The target was a ferredoxin from Actinomycetes, a member of a family of small iron-sulfur electron carriers.

Target sequence: MVSAQIVAKRETCIGAGQCVFADPDAFDQDDNGLVVVLQADPASPDALARAKEAVNVCPSRSITLLA

The starting design was an 89-residue helical minibinder: SEYEAFMELRRLMLRYGELVYDLQMAERLDRRVLKEYIDVSNRILEIIINNRRFRAFRKIVVKSIKNLVKKYPGSKELKEAYERYLRNQ

The target's site combined helical residues, including Val20, Phe21 and Glu53, with a loop from Ile14 to Gly17, a polar stretch from Asp28 to Gly33, and a loop bearing Pro59 and Ser60. The binder met it with helices 1 and 3.

Every structure, and every gain, loss or lack of change, was computed rather than measured. Each variant was made from the best design so far, the incumbent, and compared with it.

## Variant 1: positions 10 and 60

Binder arginine 10 was mutated to asparagine and isoleucine 60 to methionine. Arg10, in helix 1, had touched target Phe21 and formed a salt bridge with Glu53; Ile60, in helix 3, had rested on target Gly17, Val20 and Phe21. Predicted affinity fell sharply. No reliable binding pose emerged, so contacts could not explain the loss.

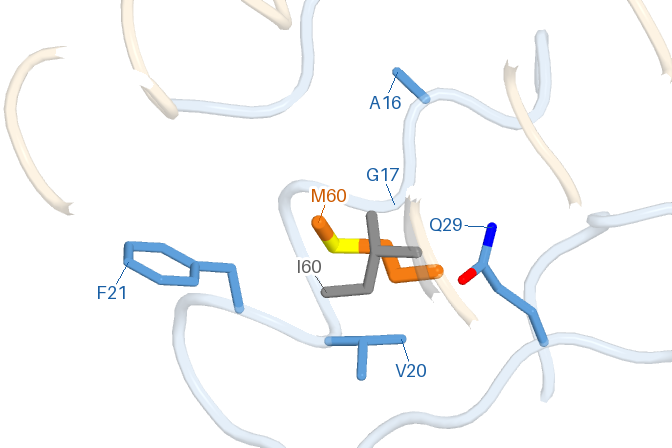
Binder isoleucine 60 to methionine, with the old side chain gray, the new one orange, and target residues including Gly17, Val20 and Phe21 blue. In every panel, a dashed line is a polar contact in that particular model; only those that persist from model to model count as bonds in the text.

## Variant 2: position 60

Isoleucine 60 to methionine was next made alone, at the binder's contact with target Gly17, Val20 and Phe21. It was predicted to be strongly deleterious. Methionine kept Gly17 and Phe21 but lost Val20. Both side chains are hydrophobic, so isoleucine's compact, branched shape probably mattered.

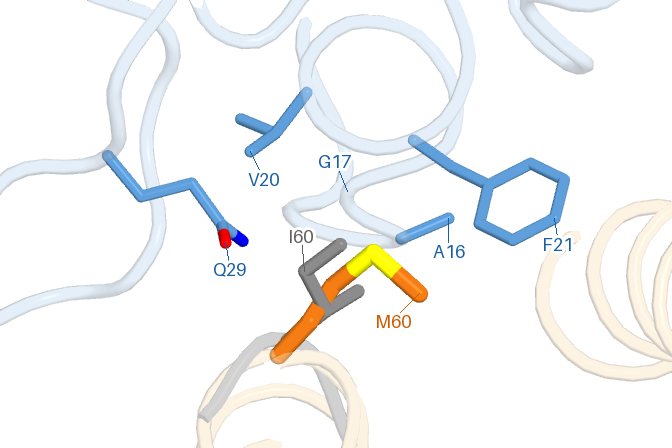
Binder isoleucine 60 to methionine beside target Gly17, Val20 and Phe21.

## Variant 3: positions 10 and 21

Binder arginine 10, the partner of target Phe21 and Glu53, was changed to histidine, and tyrosine 21, which covered target Ile14, Pro59 and Ser60, to alanine. The pair was predicted to destabilize the complex greatly. His10 lost the salt bridge, Ala21 reached only Pro59, and binder Phe6 and Leu9 left target Phe21. Removing the broad aromatic ring plausibly contributed, though neither mutation was isolated.

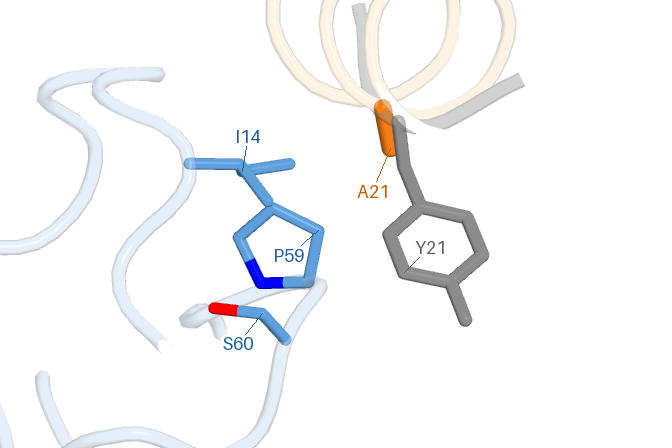
Binder tyrosine 21 to alanine, with target Ile14, Pro59 and Ser60.

## Variant 4: position 9

In helix 1, leucine 9, which lay against target Phe21, was mutated to arginine. Predicted affinity fell. Arg9 only grazed the ring, and binder Phe6 lost contact with it. A long, charged side chain probably suited this hydrophobic cluster poorly.

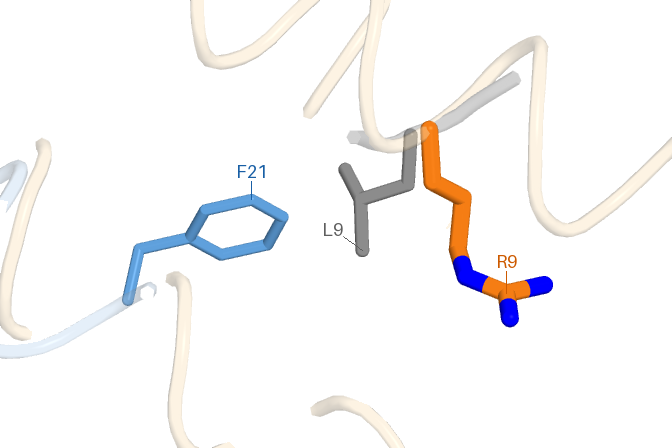
Binder leucine 9 to arginine near target Phe21.

## Variant 5: position 17

Binder glycine 17, in helix 1, was changed to alanine. It had only brushed target Ala16, Gln18 and Pro59. The mutation was expected to hurt. Alanine pressed against Gln18 and Pro59, while the backbone of binder Met13 lost its hydrogen bond to target Gln18. The added methyl may have hindered the helix's close approach.

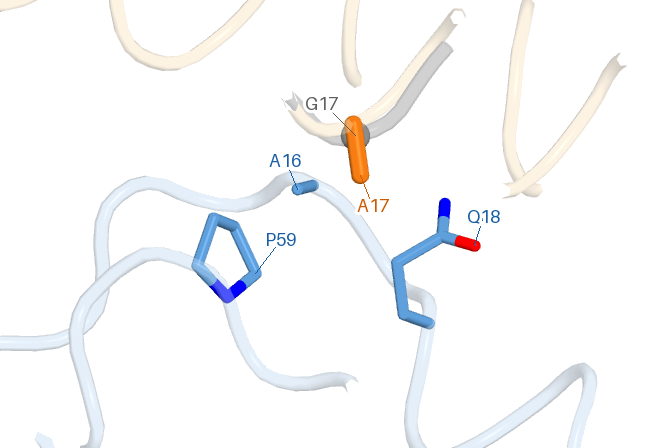
Binder glycine 17 to alanine among target Ala16, Gln18 and Pro59.

## Variant 6: positions 6 and 9

Binder phenylalanine 6 was mutated to tyrosine and leucine 9 to alanine; both had touched target Phe21. The combination was predicted to be neutral and was not kept. Neither new residue held a steady contact, but binder Arg52 formed a salt bridge with target Asp25, and binder Arg53 hydrogen-bonded to the backbone of target Phe21. These gains may have offset the lost packing.

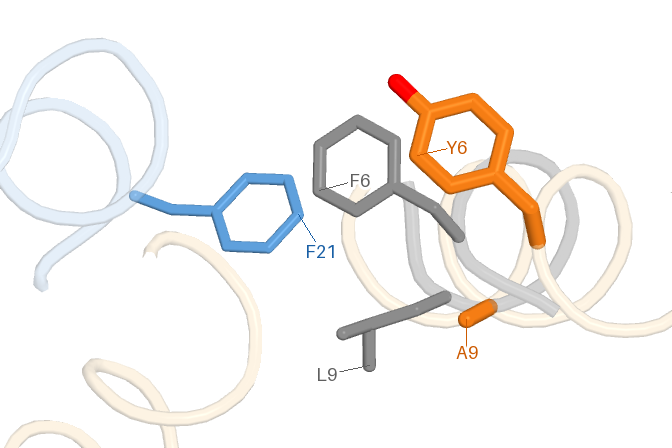
Binder phenylalanine 6 to tyrosine and leucine 9 to alanine, with target Phe21.

## Variant 7: positions 10 and 63

Binder arginine 10, beside target Phe21 and Glu53, was changed to isoleucine, and lysine 63 to alanine. From helix 3, Lys63 had hydrogen-bonded to the target backbone at Gln29 and Asp30 and leaned on Gln29 and Gly33. A large fall in predicted affinity followed. Ile10 kept Phe21 without the salt bridge, and Ala63 scarcely reached the target. Either loss could have been responsible.

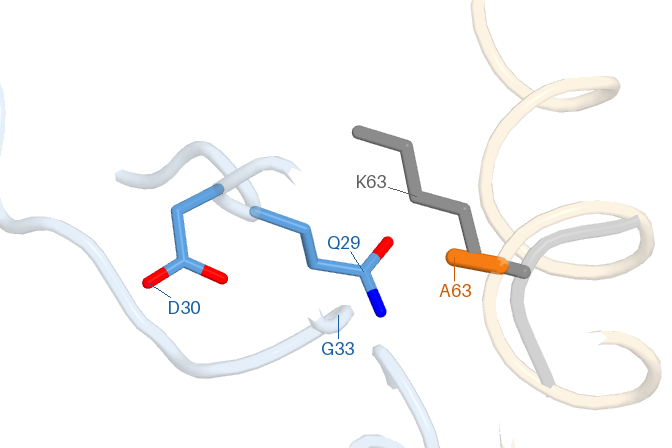
Binder lysine 63 to alanine opposite target Gln29, Asp30 and Gly33.

## Variant 8: positions 10 and 31

Binder arginines 10 and 31 were both mutated to glutamate. Arg10 had engaged target Phe21 and Glu53, whereas Arg31, in helix 2, had no lasting contact. The changes were predicted to be deleterious. Glu10 retained Phe21 but lost the salt bridge, and Glu31 made no steady contact. The shift toward negative charge may have been unfavorable against this acidic target.

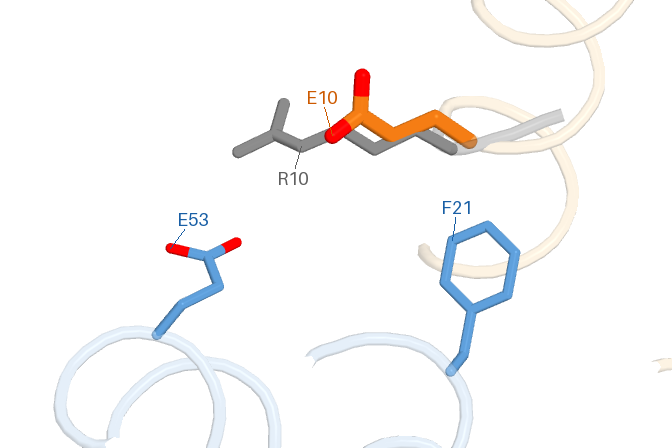
Binder arginine 10 to glutamate, with target Phe21 and Glu53.

## Variant 9: position 60

Binder isoleucine 60, seated on target Gly17, Val20 and Phe21, was changed to phenylalanine. This was expected to hurt badly. The complex could not be modelled with confidence; the ring was perhaps too bulky for the space isoleucine had filled.

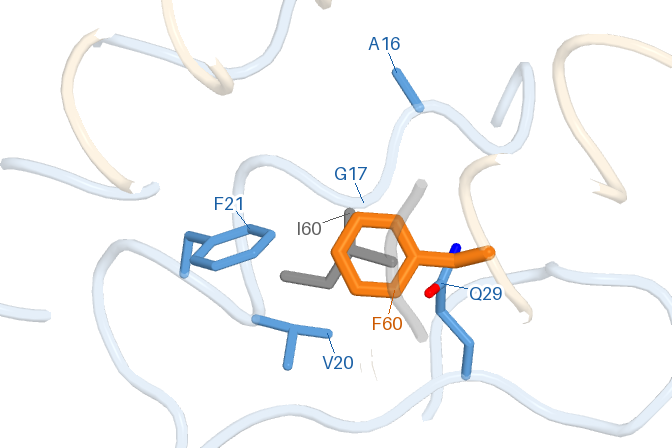
Binder isoleucine 60 to phenylalanine beside target Gly17, Val20 and Phe21.

## Variant 10: positions 16 and 63

Binder tyrosine 16, which skimmed target Ala16 and Gln18 from helix 1, was mutated to alanine, and lysine 63, which engaged target Gln29, Asp30 and Gly33, to glutamate. Predicted affinity fell steeply. The alanine had no steady contact, and Glu63 kept only its packing against Gln29. Glutamate cannot donate lysine's hydrogen bonds and may have been repelled by nearby target aspartates, although losing the tyrosine ring could also have mattered.

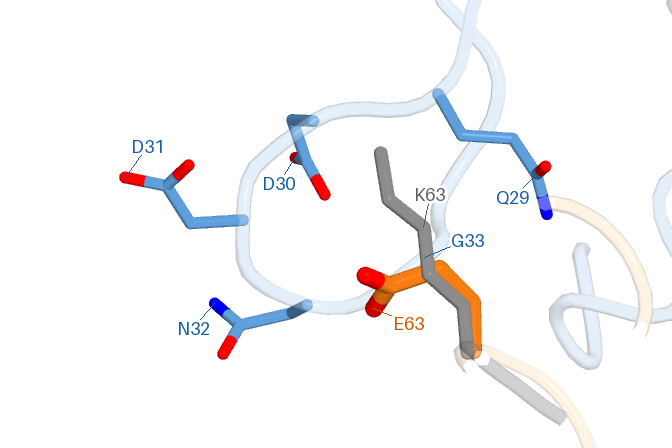
Binder lysine 63 to glutamate along target Gln29 to Gly33.

## Variant 11: position 64

In helix 3, serine 64, lightly touching target Gly15, was changed to arginine. The mutation was predicted to destabilize the complex severely. No dependable pose was found. A small residue so near the target's loop may have left no room for a long replacement.

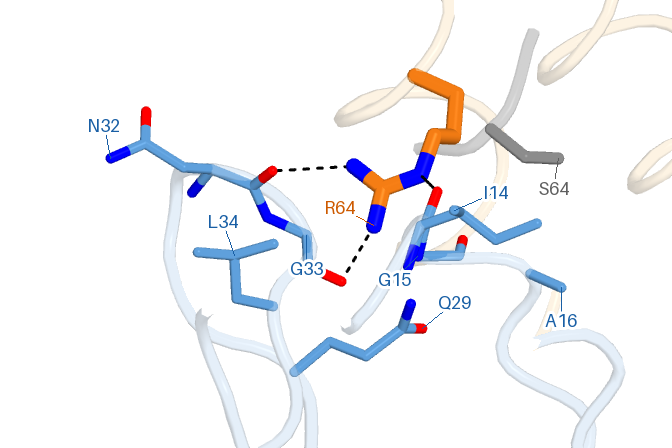
Binder serine 64 to arginine, with target residues including Ile14, Gly15 and Gln29.

## Variant 12: positions 17 and 60

Binder glycine 17, close to target Ala16, Gln18 and Pro59, was mutated to serine, and isoleucine 60, on target Gly17, Val20 and Phe21, to threonine. Together they were predicted to be highly deleterious. The binder's placement became uncertain. Crowding at position 17 and lost hydrophobic surface at position 60 were both plausible causes.

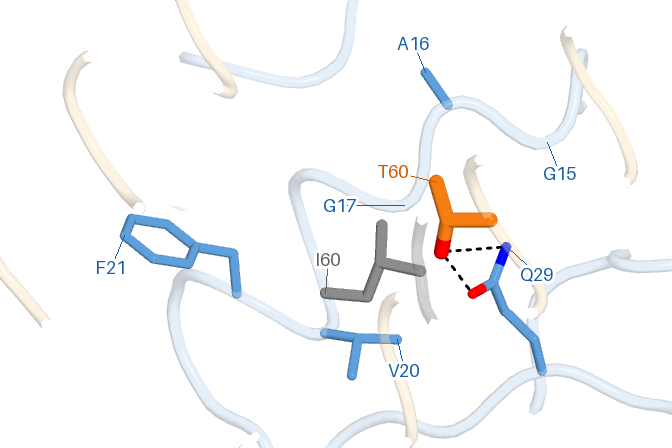
Binder isoleucine 60 to threonine near target Gly17, Val20 and Phe21.

## Variant 13: positions 6 and 60

Binder phenylalanine 6 was changed to tyrosine and isoleucine 60 to phenylalanine. Both had contacted target Phe21, and Ile60 also target Gly17 and Val20. Predicted affinity fell far below the incumbent's, with no trustworthy pose. Phe60 had done the same alone, making it the likelier cause.

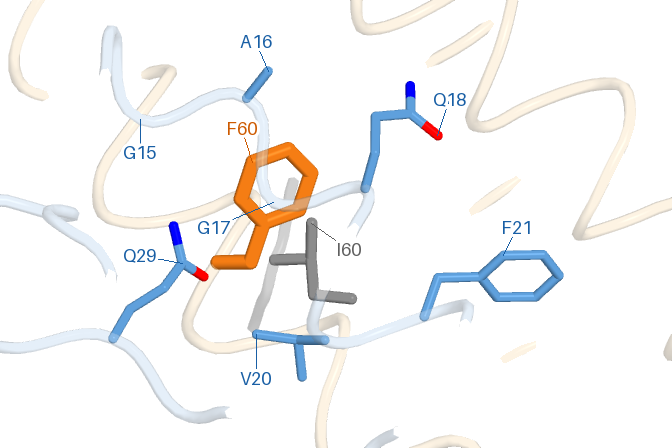
Binder isoleucine 60 to phenylalanine, with target residues including Gly17, Gln18, Val20 and Phe21.

## Variant 14: position 35

Lysine 35, in helix 2 and without steady target contact, was mutated to arginine. Predicted affinity rose, and this variant became the incumbent. Arg35 made no steady contact either. Elsewhere, binder Gln24 met target Ile14, binder Phe57 met target Pro24, and binder Ser64 hydrogen-bonded to the backbone of target Gly15. Binder Leu14 left target Val57, and binder Lys63 lost its hydrogen bond to target Asp30 and its contact with Gly33. The effect seemed indirect, and the contacts did not establish its cause.

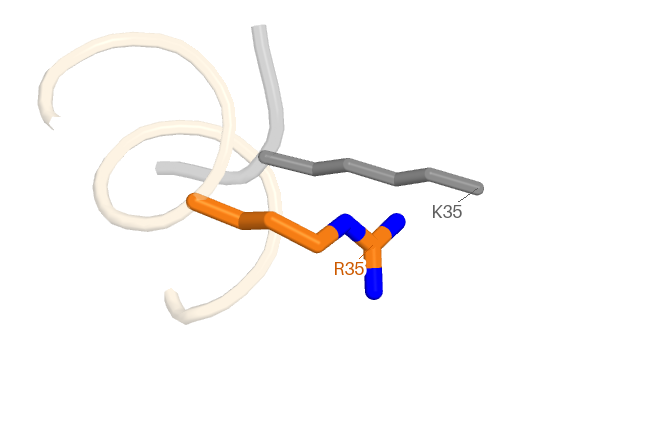
Binder lysine 35 to arginine, with no target residue near enough to be drawn.

## Variant 15: positions 16 and 63

With Arg35 retained, binder tyrosine 16 and lysine 63 were both changed to phenylalanine. Tyr16 had grazed target Ala16 and Gln18; Lys63 had lain against target Gln29 and Asp30, hydrogen-bonding to the Gln29 backbone. The pair was predicted to be beneficial, and both mutations were carried forward.

Phe16 still made only glancing contact, while Phe63 spread across target Gln29, Asp31 and Gly33. Binder Val20 gained target Ile14, although binder Met13 and Ser64 lost hydrogen bonds. Even a polar stretch offers backbone and side-chain carbons for packing, which may have favored Phe63, but the two mutations' contributions were not separated.

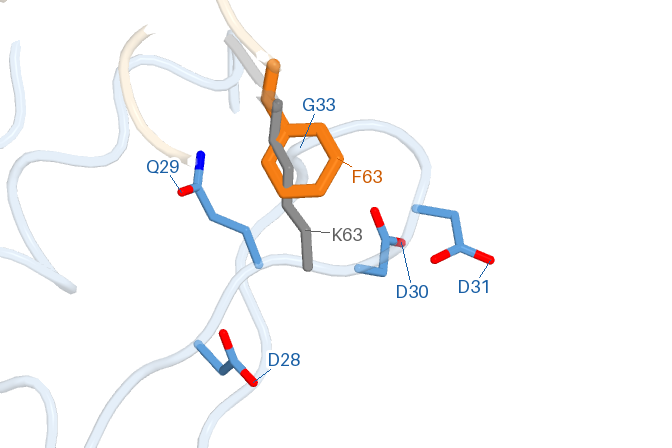
Binder lysine 63 to phenylalanine beside target Gln29, Asp30, Asp31 and Gly33.

## Variant 16: position 63

Binder phenylalanine 63, lying across target Gln29, Asp31 and Gly33, was mutated to leucine. Predicted affinity held about level, and Phe63 stayed. Leucine touched the same residues, suggesting that a sizeable nonpolar side chain sufficed without an aromatic ring.

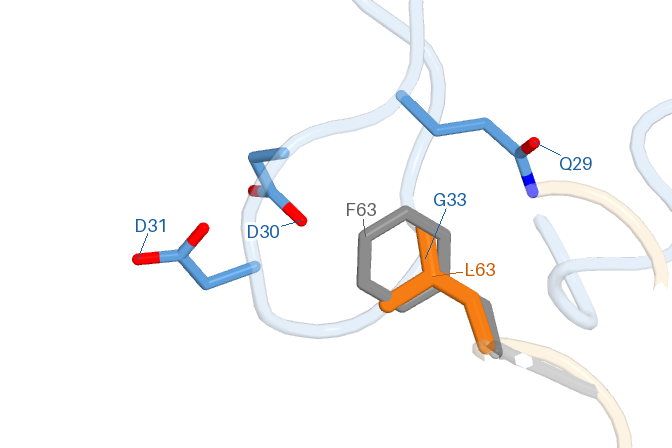
Binder phenylalanine 63 to leucine, with target Gln29, Asp31 and Gly33.

## Variant 17: position 13

Methionine 13, in helix 1 against target Phe21, was changed to asparagine. The substitution was predicted to destabilize the complex. Asn13 touched target Phe21 and Gln18 and hydrogen-bonded to the latter, while binder Val20 lost target Ile14. The new bond probably did not repay the cost of removing an amide from water and giving up methionine's nonpolar surface.

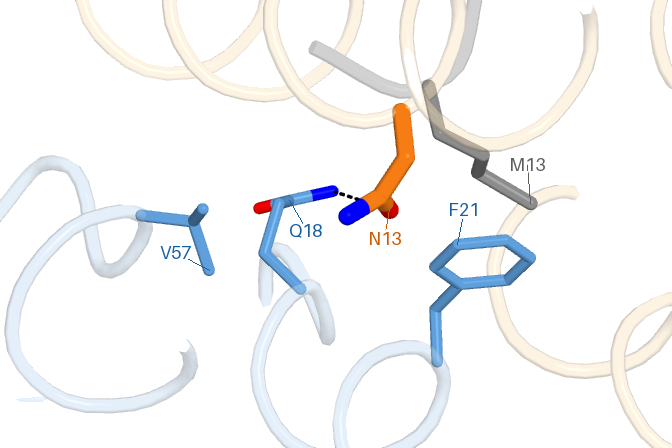
Binder methionine 13 to asparagine among target Gln18, Phe21 and Val57.

## Variant 18: positions 10 and 24

Binder arginine 10, by now contacting only target Phe21, was mutated to aspartate, and glutamine 24, in helix 1 against target Ile14, to glutamate. The result was predicted to be neutral, so the incumbent stood. Both new residues kept those contacts. With the salt bridge to target Glu53 already absent, Arg10 may have had little to lose; added negative charge was evidently not always penalized.

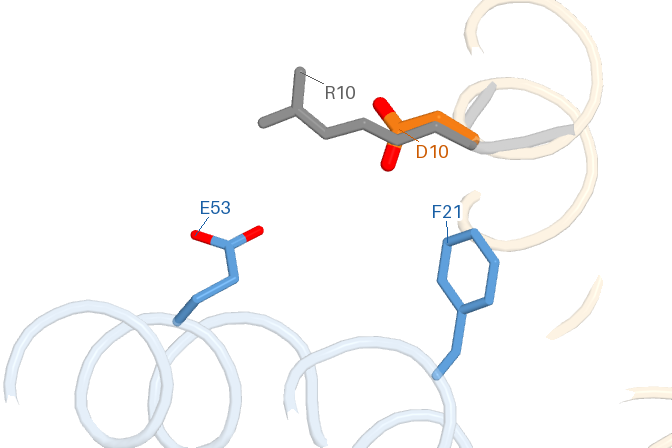
Binder arginine 10 to aspartate near target Phe21 and Glu53.

## Variant 19: position 6

Binder phenylalanine 6, resting on target Phe21, was changed to tryptophan. This was expected neither to help nor to hurt, and it was not adopted. Trp6 kept the same partner, suggesting room for a larger ring but no reward for it.

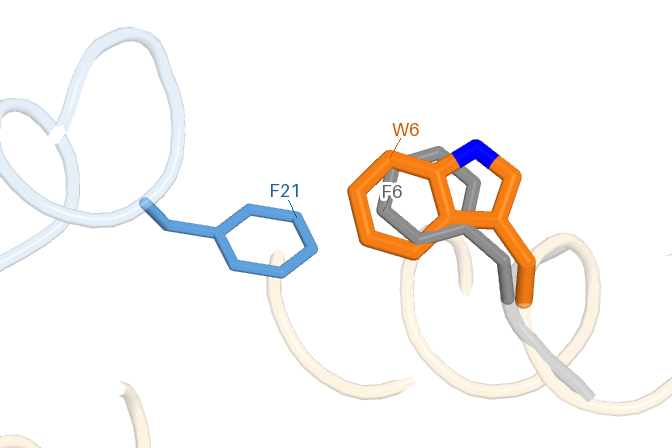
Binder phenylalanine 6 to tryptophan beside target Phe21.

## The final design and the target's preferences

The best design was variant 15, carrying tyrosine 16 to phenylalanine, lysine 35 to arginine and lysine 63 to phenylalanine. Its predicted affinity was far above that of the start, and its interface was modelled with confidence.

Final sequence: SEYEAFMELRRLMLRFGELVYDLQMAERLDRRVLREYIDVSNRILEIIINNRRFRAFRKIVVFSIKNLVKKYPGSKELKEAYERYLRNQ

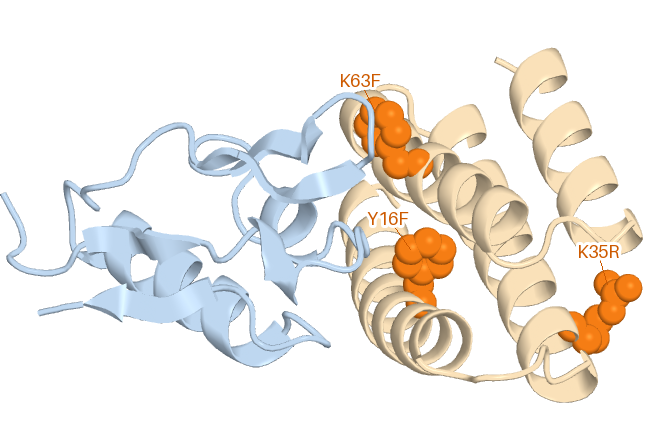
The final complex, with the target pale blue, the binder pale orange, and side chains that differ from the start as orange spheres.

The predictions favored a largely nonpolar enclosure for target Phe21, built from binder positions 6, 9, 10, 13, 57 and 60. Position 60 appeared the most exacting, preferring isoleucine to either methionine or phenylalanine, and position 13 preferred methionine to asparagine. Position 6 accepted other aromatics, and position 10 tolerated aspartate in a variant made after its salt bridge had gone.

Beyond that cluster, binder Val20, Tyr21 and Gln24 covered target Ile14, with the tyrosine ring extending to target Pro59 and Ser60. Along the target's polar stretch, the predictions favored phenylalanine or leucine at binder position 63, both seen alongside Phe16. Polar contacts flanked it: binder Lys59 paired with target Asp28, and binder Lys66 and Asn67 hydrogen-bonded to the target backbone at Asp31 and Asn32. Binder Arg35 was also favored, for unclear reasons.

The predictions argued against enlarging binder Gly17, or placing arginine at binder positions 9 or 64. Less certainly, because the evidence came from paired mutations, they also disfavored alanine at binder position 21 and alanine or glutamate at position 63.